Client: What surface does this minibinder cover? Its target is an amidohydrolase-related domain-containing protein from a candidate division KSB3 bacterium.

Target sequence: MNLVYDILIYERQLAPSIEFVDRHPDLVFVLDHVAKPRIRDDAMEPWTELMRKMAERPNVYCKLSGMATEADWANWTEEQLIRFAEVALEAFGPNRMMFGSDWPVAKLAIDYQRWVSIVAEFLAQLSDDEQSAVWGGTATRAYNL

Starting binder: QAALVVVRVSDGVITFLFRNPDGTYTPESEPFDEETKSAIVTLRFDDDDPDDYIVIEVTLVNQ

Predicted structure:
């Protein structure tokens, strides 16, 4: 049986999630929505520390998705989202990060083409191979597609 | 601490073992969504800590 385990949590569940992941070093985990940090509050800690800890586990992948929904829906900025996305990319790397849309929930705060554009500009600093990993290669490996 | 071991996915159900603190196993089942090939499982570790839980979507991928 080939199973993948998406971890669907808020920041406040990151610590127990790390403990759970450590009990299952042979499973594949995908951390959804970058663990839903408090973007509206611009609260980078303790989320940054915990994301770096989670990323030390080589069997954990991170899905870059669902970020605008955790922000101020009327007033969020690309800069706010990118501050959090940079931490996740630094911590997990492009080979353990994958693009996601969080559709239709994301529709409450951002349209799909806007999200794709933000991610494309964010990833432009990476090599072509690294961008390819985030856009699809990582998900293909994690989900055996 | 809780552990999850999936033992079966069939006929619209995912069946798994939840490991109790005393080392015994409690069998559990959740609906399995045939469109998404997945099920949602909530694991609670401490009834007195409202943040000591996780939600997991378990997806059956290519075999």
């Amino acid at each position: 049986m080939n199973l993948v385990y998406d971890i669907l949590i808020y920041e406040r569940q990151l610590a127990p999630s790390i403990e759970f992941v450590d009990r299952h070093p042979d499973l594949v985990f995908v951390l959804d929505h970058v663990a839903k940090p408090r973007i509206r509050d611009d609260a980078m800690e303790p989320w940054t520390e915990l994301m770096r800890k989670m990323a030390e586990r080589p069997n954990v992948y991170c899905k870059l998705s669902g970020m605008a929904t955790e922000a101020d829906w009327a007033n969020w900025t690309e800069e706010q989202l990118i501050r959090f996305a940079e931490v996740a990319l630094e911590a997990f790397g492009p080979n353990r990060m994958m693009f996601g849309s969080d559709w239709p929930v994301a529709k409450l705060a951002i349209d799909y083409q806007r999200w794709v554009s933000i991610v494309a500009e964010f990833l432009a600093q990476l090599s072509d191979d690294e961008q390819s990993a985030v856009w699809g290669g990582t998900a293909t490996r994690a989900y055996n597609l | 601490q809780a552990a999850l071991v999936v033992v079966r996915v069939s006929d619209g159900v995912i069946t798994f073992l939840f490991r109790n603190p005393d080392g015994t196993y409690t069998p559990e089942s959740e609906p399995f969504d045939e469109e998404t090939k997945s099920a949602i499982v909530t694991l609670r570790f401490d009834d007195d800590d409202p943040d000591d839980y996780i939600v997991i979507e378990v997806t059956l991928v290519n075999q």

Consultant: It covers the target's N-terminal strand and the neighboring helix. The binder's last strand pairs with that strand through backbone hydrogen bonds, while its hydrophobic side chains meet the target's Leu3, Tyr5 and Phe20. All structures and outcomes here are computed, with no experiment to confirm them. Each mutant is compared with the reference, the best design up to that point.

Client: What happens with V7A and I56V? The binder's Val7 grazes the target's Met1, and Ile56 rests on the target's Tyr5 and Phe20.

Consultant: The mutant ranks worse. Ala7 makes only glancing contacts, and Val56 keeps Tyr5 but loses Phe20. Smaller side chains may leave this hydrophobic patch less well filled.

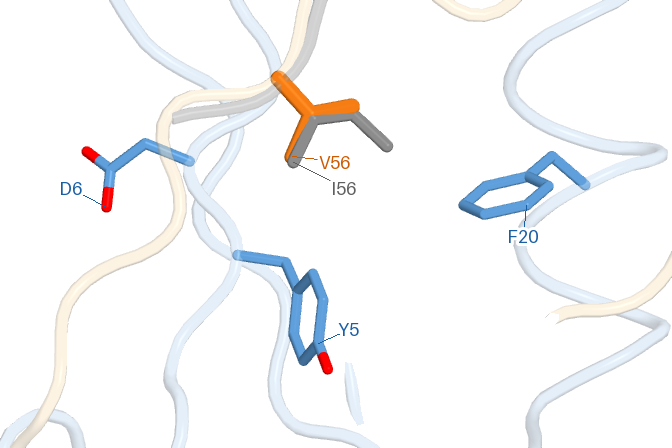
I56V beside the target's Tyr5 and Phe20, with the old side chain gray, the new one orange and target residues blue. Throughout, dashed lines are the polar contacts of just the one model drawn; the text follows the consensus of the predictions, so the two can differ.

Client: And E57R with V58A? Glu57 pairs its backbone with the target's Asp6, close to the like charges of Asp6 and Asp32. Val58 touches the target's Leu3 and Tyr5.

Consultant: Predicted affinity increases, and this becomes the reference. Arg57 keeps the backbone bond, forms salt bridges with both aspartates and lies against the target's Leu8, though the target's Lys63 is near. Ala58 retains only Tyr5. Turning repulsion into attraction probably helps, but the two substitutions are not separated.

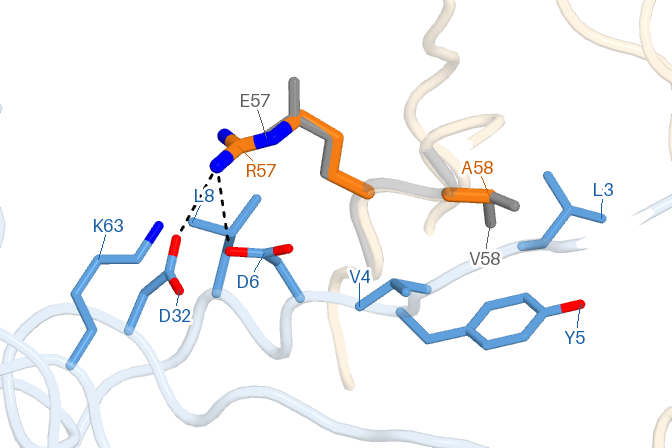
E57R and V58A with the target's Leu3, Tyr5, Asp6, Leu8, Asp32 and Lys63.

Client: What about L43D and A58E? Leu43 sits against the target's Phe20, and Ala58 against its Tyr5.

Consultant: The pair is predicted to be strongly deleterious, and no reliable binding arrangement emerges. Both substitutions put carboxylates beside aromatic rings, where shedding water would likely be costly.

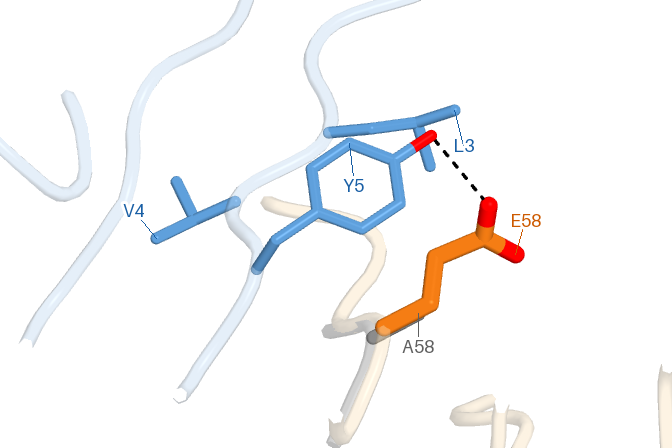
A58E with the target's Leu3, Val4 and Tyr5.

Client: How do D51V and L60M fare? Asp51 has a salt bridge to the target's Arg12 and a backbone hydrogen bond with its Gln13. Leu60 covers the target's Met1 and Leu3.

Consultant: Predicted affinity decreases sharply. Val51 only brushes Arg12 and Gln13, Met60 keeps just Met1, and the binder's Ile54 leaves the target's Phe20. Losing the salt bridge is a plausible cause, since valine has no charge to offer.

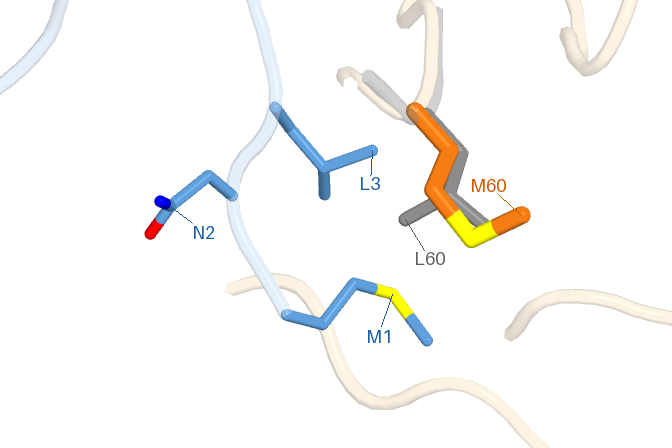
L60M with the target's Met1, Asn2 and Leu3.

Client: Take F45L and V55A. Phe45 contacts the target's Pro16 and Phe20, while Val55 both touches the target's Leu8 and pairs with its backbone.

Consultant: This mutant is predicted to bind worse. Leu45 reaches Pro16 but not Phe20, whereas Ala55 preserves both interactions with Leu8. The lost aromatic contact may matter, although alanine also favors strands less than valine does.

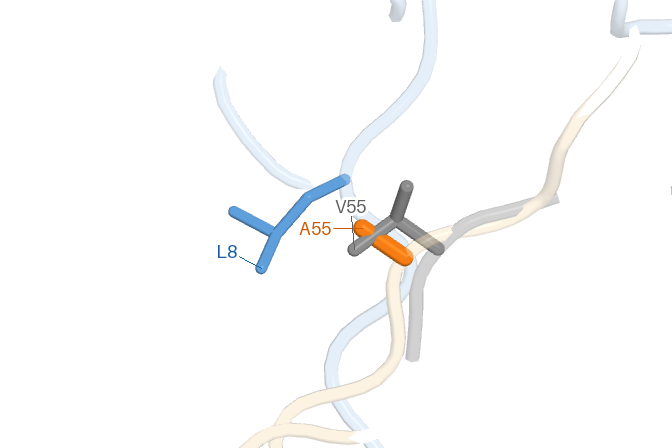
V55A beside the target's Leu8.

Client: What do V7M and A58S do? Val7 now leans on the target's Leu3, and Ala58 on its Tyr5.

Consultant: They rank far worse, and the binder cannot be placed with confidence. Methionine might crowd its surroundings, or serine's hydroxyl might suit the hydrophobic patch poorly, but there are no trustworthy contacts to check.

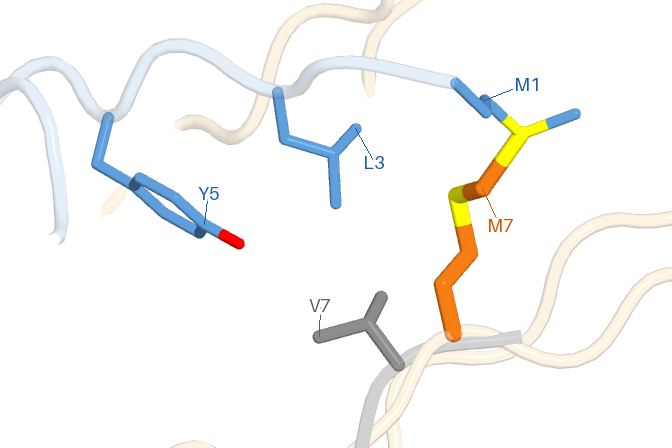
V7M with the target's Met1, Leu3 and Tyr5.

Client: And F18D with R57Q? The binder's Phe18 touches the target's Phe20, and Arg57 bridges to the target's Asp6 and Asp32.

Consultant: There is a large decrease in predicted affinity. Asp18 finds no consistent partner, and Gln57 keeps only the backbone bond to Asp6. An aromatic contact and the salt bridges disappear together, so either loss could be responsible.

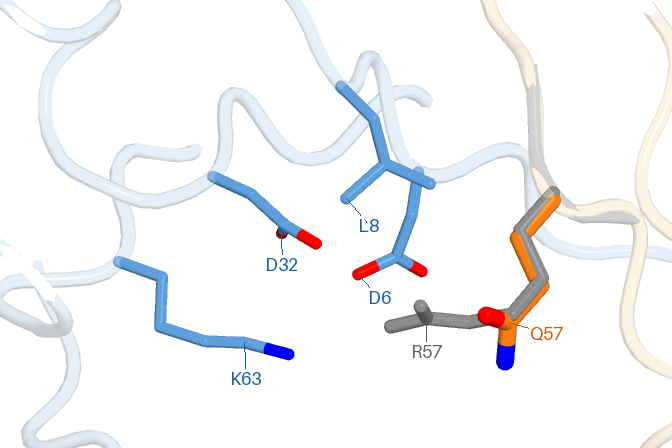
R57Q with the target's Asp6, Leu8, Asp32 and Lys63.

Client: Consider Q1Y and A58W. Gln1 lies along the target's Glu19, Phe20 and Arg23, with hydrogen bonds involving the backbone at Pro16, Phe20 and Arg23. Ala58 meets the target's Tyr5.

Consultant: The mutant is predicted to bind much worse, with no dependable pose. Tryptophan may be too bulky beside Tyr5, and tyrosine may not reproduce glutamine's hydrogen bonds.

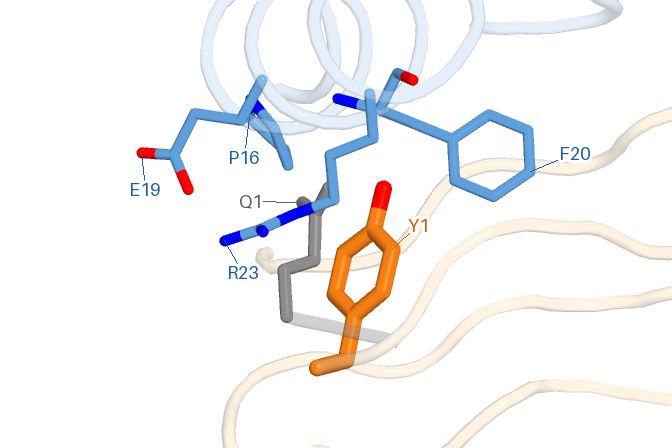
Q1Y laid onto the earlier design's pose, with the target's Pro16, Glu19, Phe20 and Arg23.

Client: What of L4P and F18M? The binder's Leu4 touches the target's Tyr5 and His24, with a backbone hydrogen bond to the latter. Phe18 rests on the target's Phe20.

Consultant: These rank much worse. Pro4 gives up those contacts and merely skims the target's Asp26, while Met18 stays on Phe20. Proline lacks a backbone NH and may distort the binder's first strand, which would fit the rearranged contacts elsewhere.

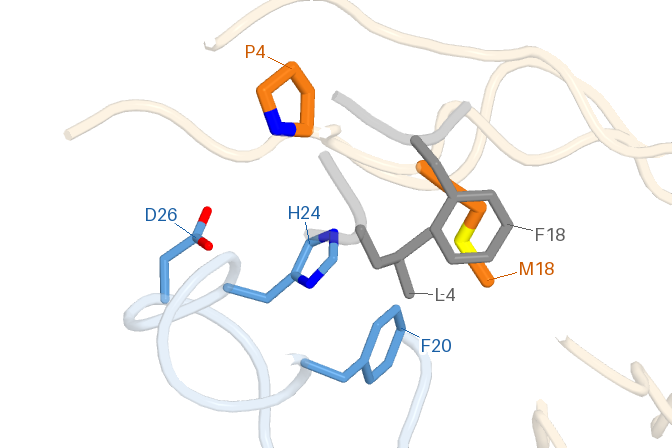
L4P and F18M with the target's Phe20, His24 and Asp26, the old binder laid onto the new pose.

Client: How about D51E and V61A? Asp51 engages the target's Arg12 and Gln13. Val61 pairs with the backbone of the target's Asn2 and contacts its Asn2, Val4 and Tyr143.

Consultant: The combination is predicted to be neutral, so the reference stays. Glu51 preserves the salt bridge and hydrogen bond, suggesting that charge matters more than length. Ala61 holds Asn2 but loses Val4 and Tyr143, perhaps offset by the binder's Phe16 and Phe18 reaching the target's Tyr5.

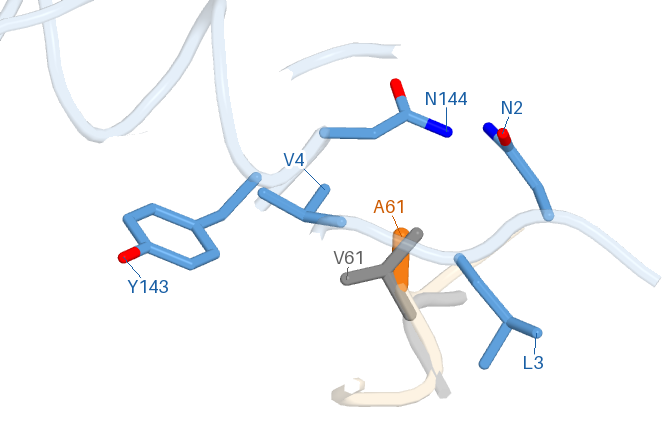
V61A with the target's Asn2, Val4, Tyr143 and Asn144.

Client: And V7Y with L60Y? Val7 touches the target's Leu3, and Leu60 its Met1 and Leu3.

Consultant: Predicted affinity decreases. Tyr7 contacts Met1 and Leu3 and hydrogen-bonds to the backbone of the target's Met1 and Asn2. Tyr60 keeps only Met1, and the binder's Asn62 loses its hydrogen bond with the target's Asn144. Two large rings may crowd this end, despite the added contacts.

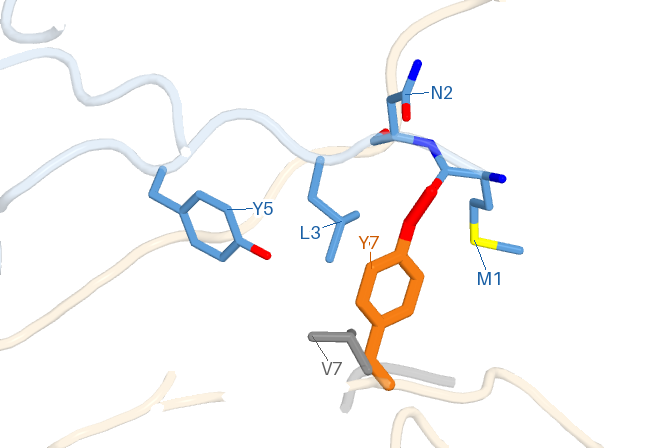
V7Y with the target's Met1, Asn2, Leu3 and Tyr5.

Client: What happens with D52E and L60I? Asp52 hardly reaches the target's Pro16, while Leu60 lies on its Met1 and Leu3.

Consultant: The mutant ranks about the same and is not kept. Glu52 remains peripheral, and Ile60 touches the same partners. Both substitutions conserve the chemistry, which probably explains the tolerance.

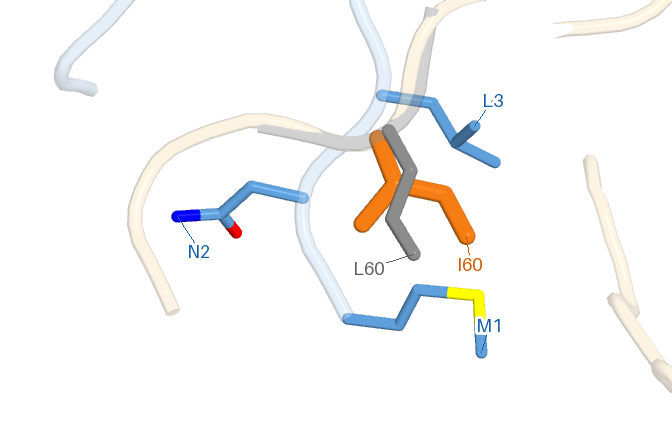
L60I with the target's Met1, Asn2 and Leu3.

Client: Take V6D and L60R. The binder's Val6 has no persistent target contact in the reference, and Leu60 covers the target's Met1 and Leu3.

Consultant: This pair is predicted to be beneficial and is carried forward. Asp6 of the binder also stays clear of the target, and Arg60 touches only Met1. The contacts don't explain the gain. They do suggest that losing Leu3 was not by itself the trouble with Met60 or Tyr60.

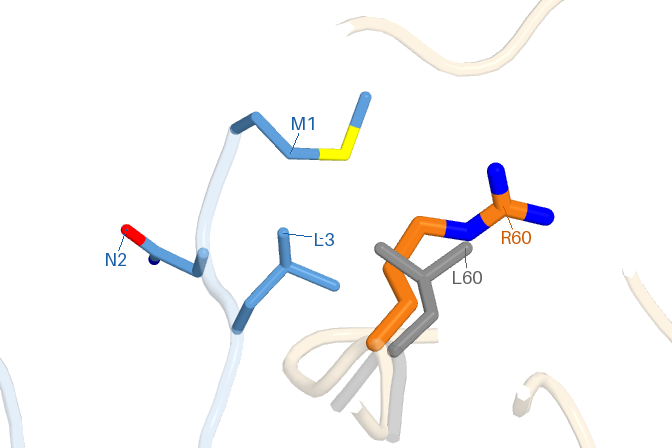
L60R with the target's Met1, Asn2 and Leu3.

Client: What about V55I and R57L? Val55 pairs with the target's Leu8, and Arg57 touches Leu8 while bridging to the target's Asp6 and Asp32.

Consultant: They rank worse. Ile55 behaves like valine, but Leu57 retains only its backbone bond, and the binder shifts on the target. As with glutamine, removing the positive charge beside two aspartates is the likely cost.

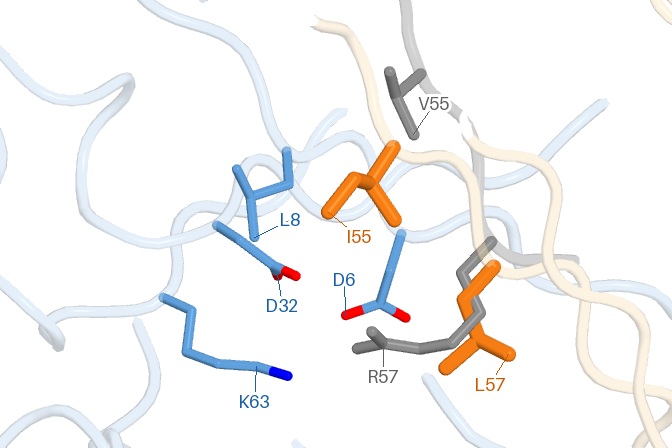
R57L and V55I with the target's Asp6, Leu8, Asp32 and Lys63.

Client: And I14L alone? The binder's Ile14 makes only faint contact with the target's Leu3.

Consultant: It is predicted to bind better and becomes the reference. Leu14 is just as marginal, but the binder's Leu4 moves from the target's Tyr5 to Phe20, and Ile56 trades the target's Phe20 for Ile7. The benefit seems indirect, perhaps from repacking within the binder.

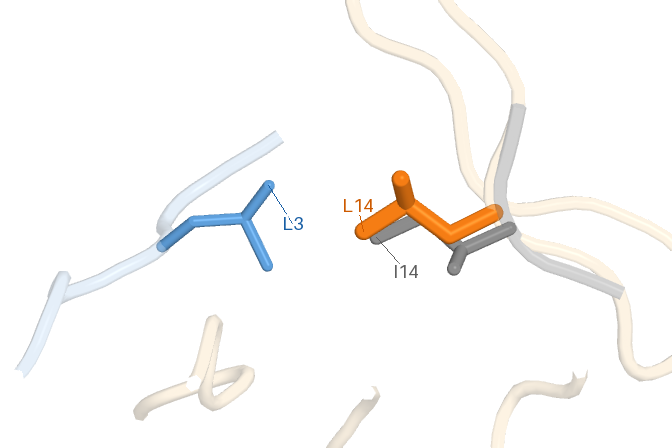
I14L beside the target's Leu3.

Client: How does Q63F fare? The binder's Gln63 rests against the target's Asn2.

Consultant: It is predicted to be strongly deleterious. Phe63 touches the target's Asn2 and Asn144, while the binder's Val61 loses Asn144 and the new contacts of Leu4 and Ile56 vanish. An aromatic ring probably suits this polar spot poorly and may unsettle the wider interface.

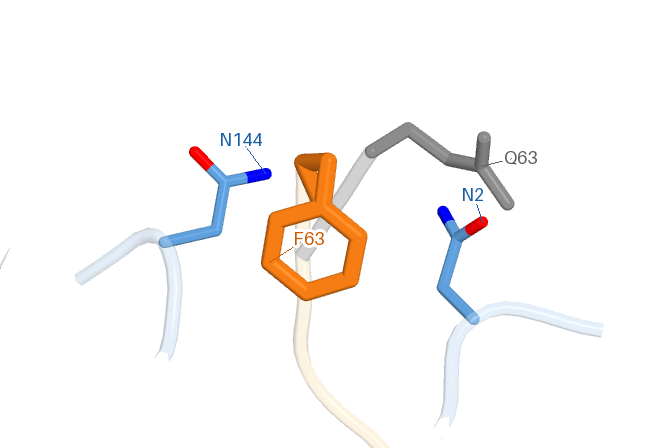
Q63F with the target's Asn2 and Asn144.

Client: Which design is best overall?

Consultant: The one carrying V6D, I14L, E57R, V58A and L60R. It ranks far better than the start, with a confidently predicted interface.

Final binder: QAALVDVRVSDGVLTFLFRNPDGTYTPESEPFDEETKSAIVTLRFDDDDPDDYIVIRATRVNQ

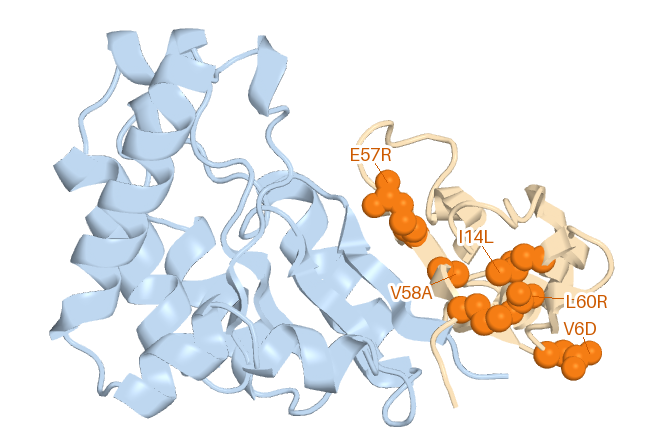
The final complex, with the target pale blue, the binder pale orange and side chains that differ from the start as orange spheres.

Client: So what does this target want from a binder?

Consultant: The predictions favor a strand whose positions 55, 57, 59 and 61 pair with the backbone of the target's Leu8, Asp6, Val4 and Asn2. They favor hydrophobic side chains at binder positions 4, 43, 45, 54 and 56 around the target's Tyr5 and Phe20, with alanine fitting at 58. Position 51 appears to want an acid for the target's Arg12. Position 57 does best as arginine near the target's Asp6 and Asp32, although those salt bridges are not evident in the final model. Position 60 is more permissive, accepting leucine, isoleucine or arginine.

The predictions argue against acids on the hydrophobic patch, polar or very bulky residues at 58, proline at 4 and phenylalanine at 63. Only the last is tested alone, so the other warnings are inferences from paired substitutions.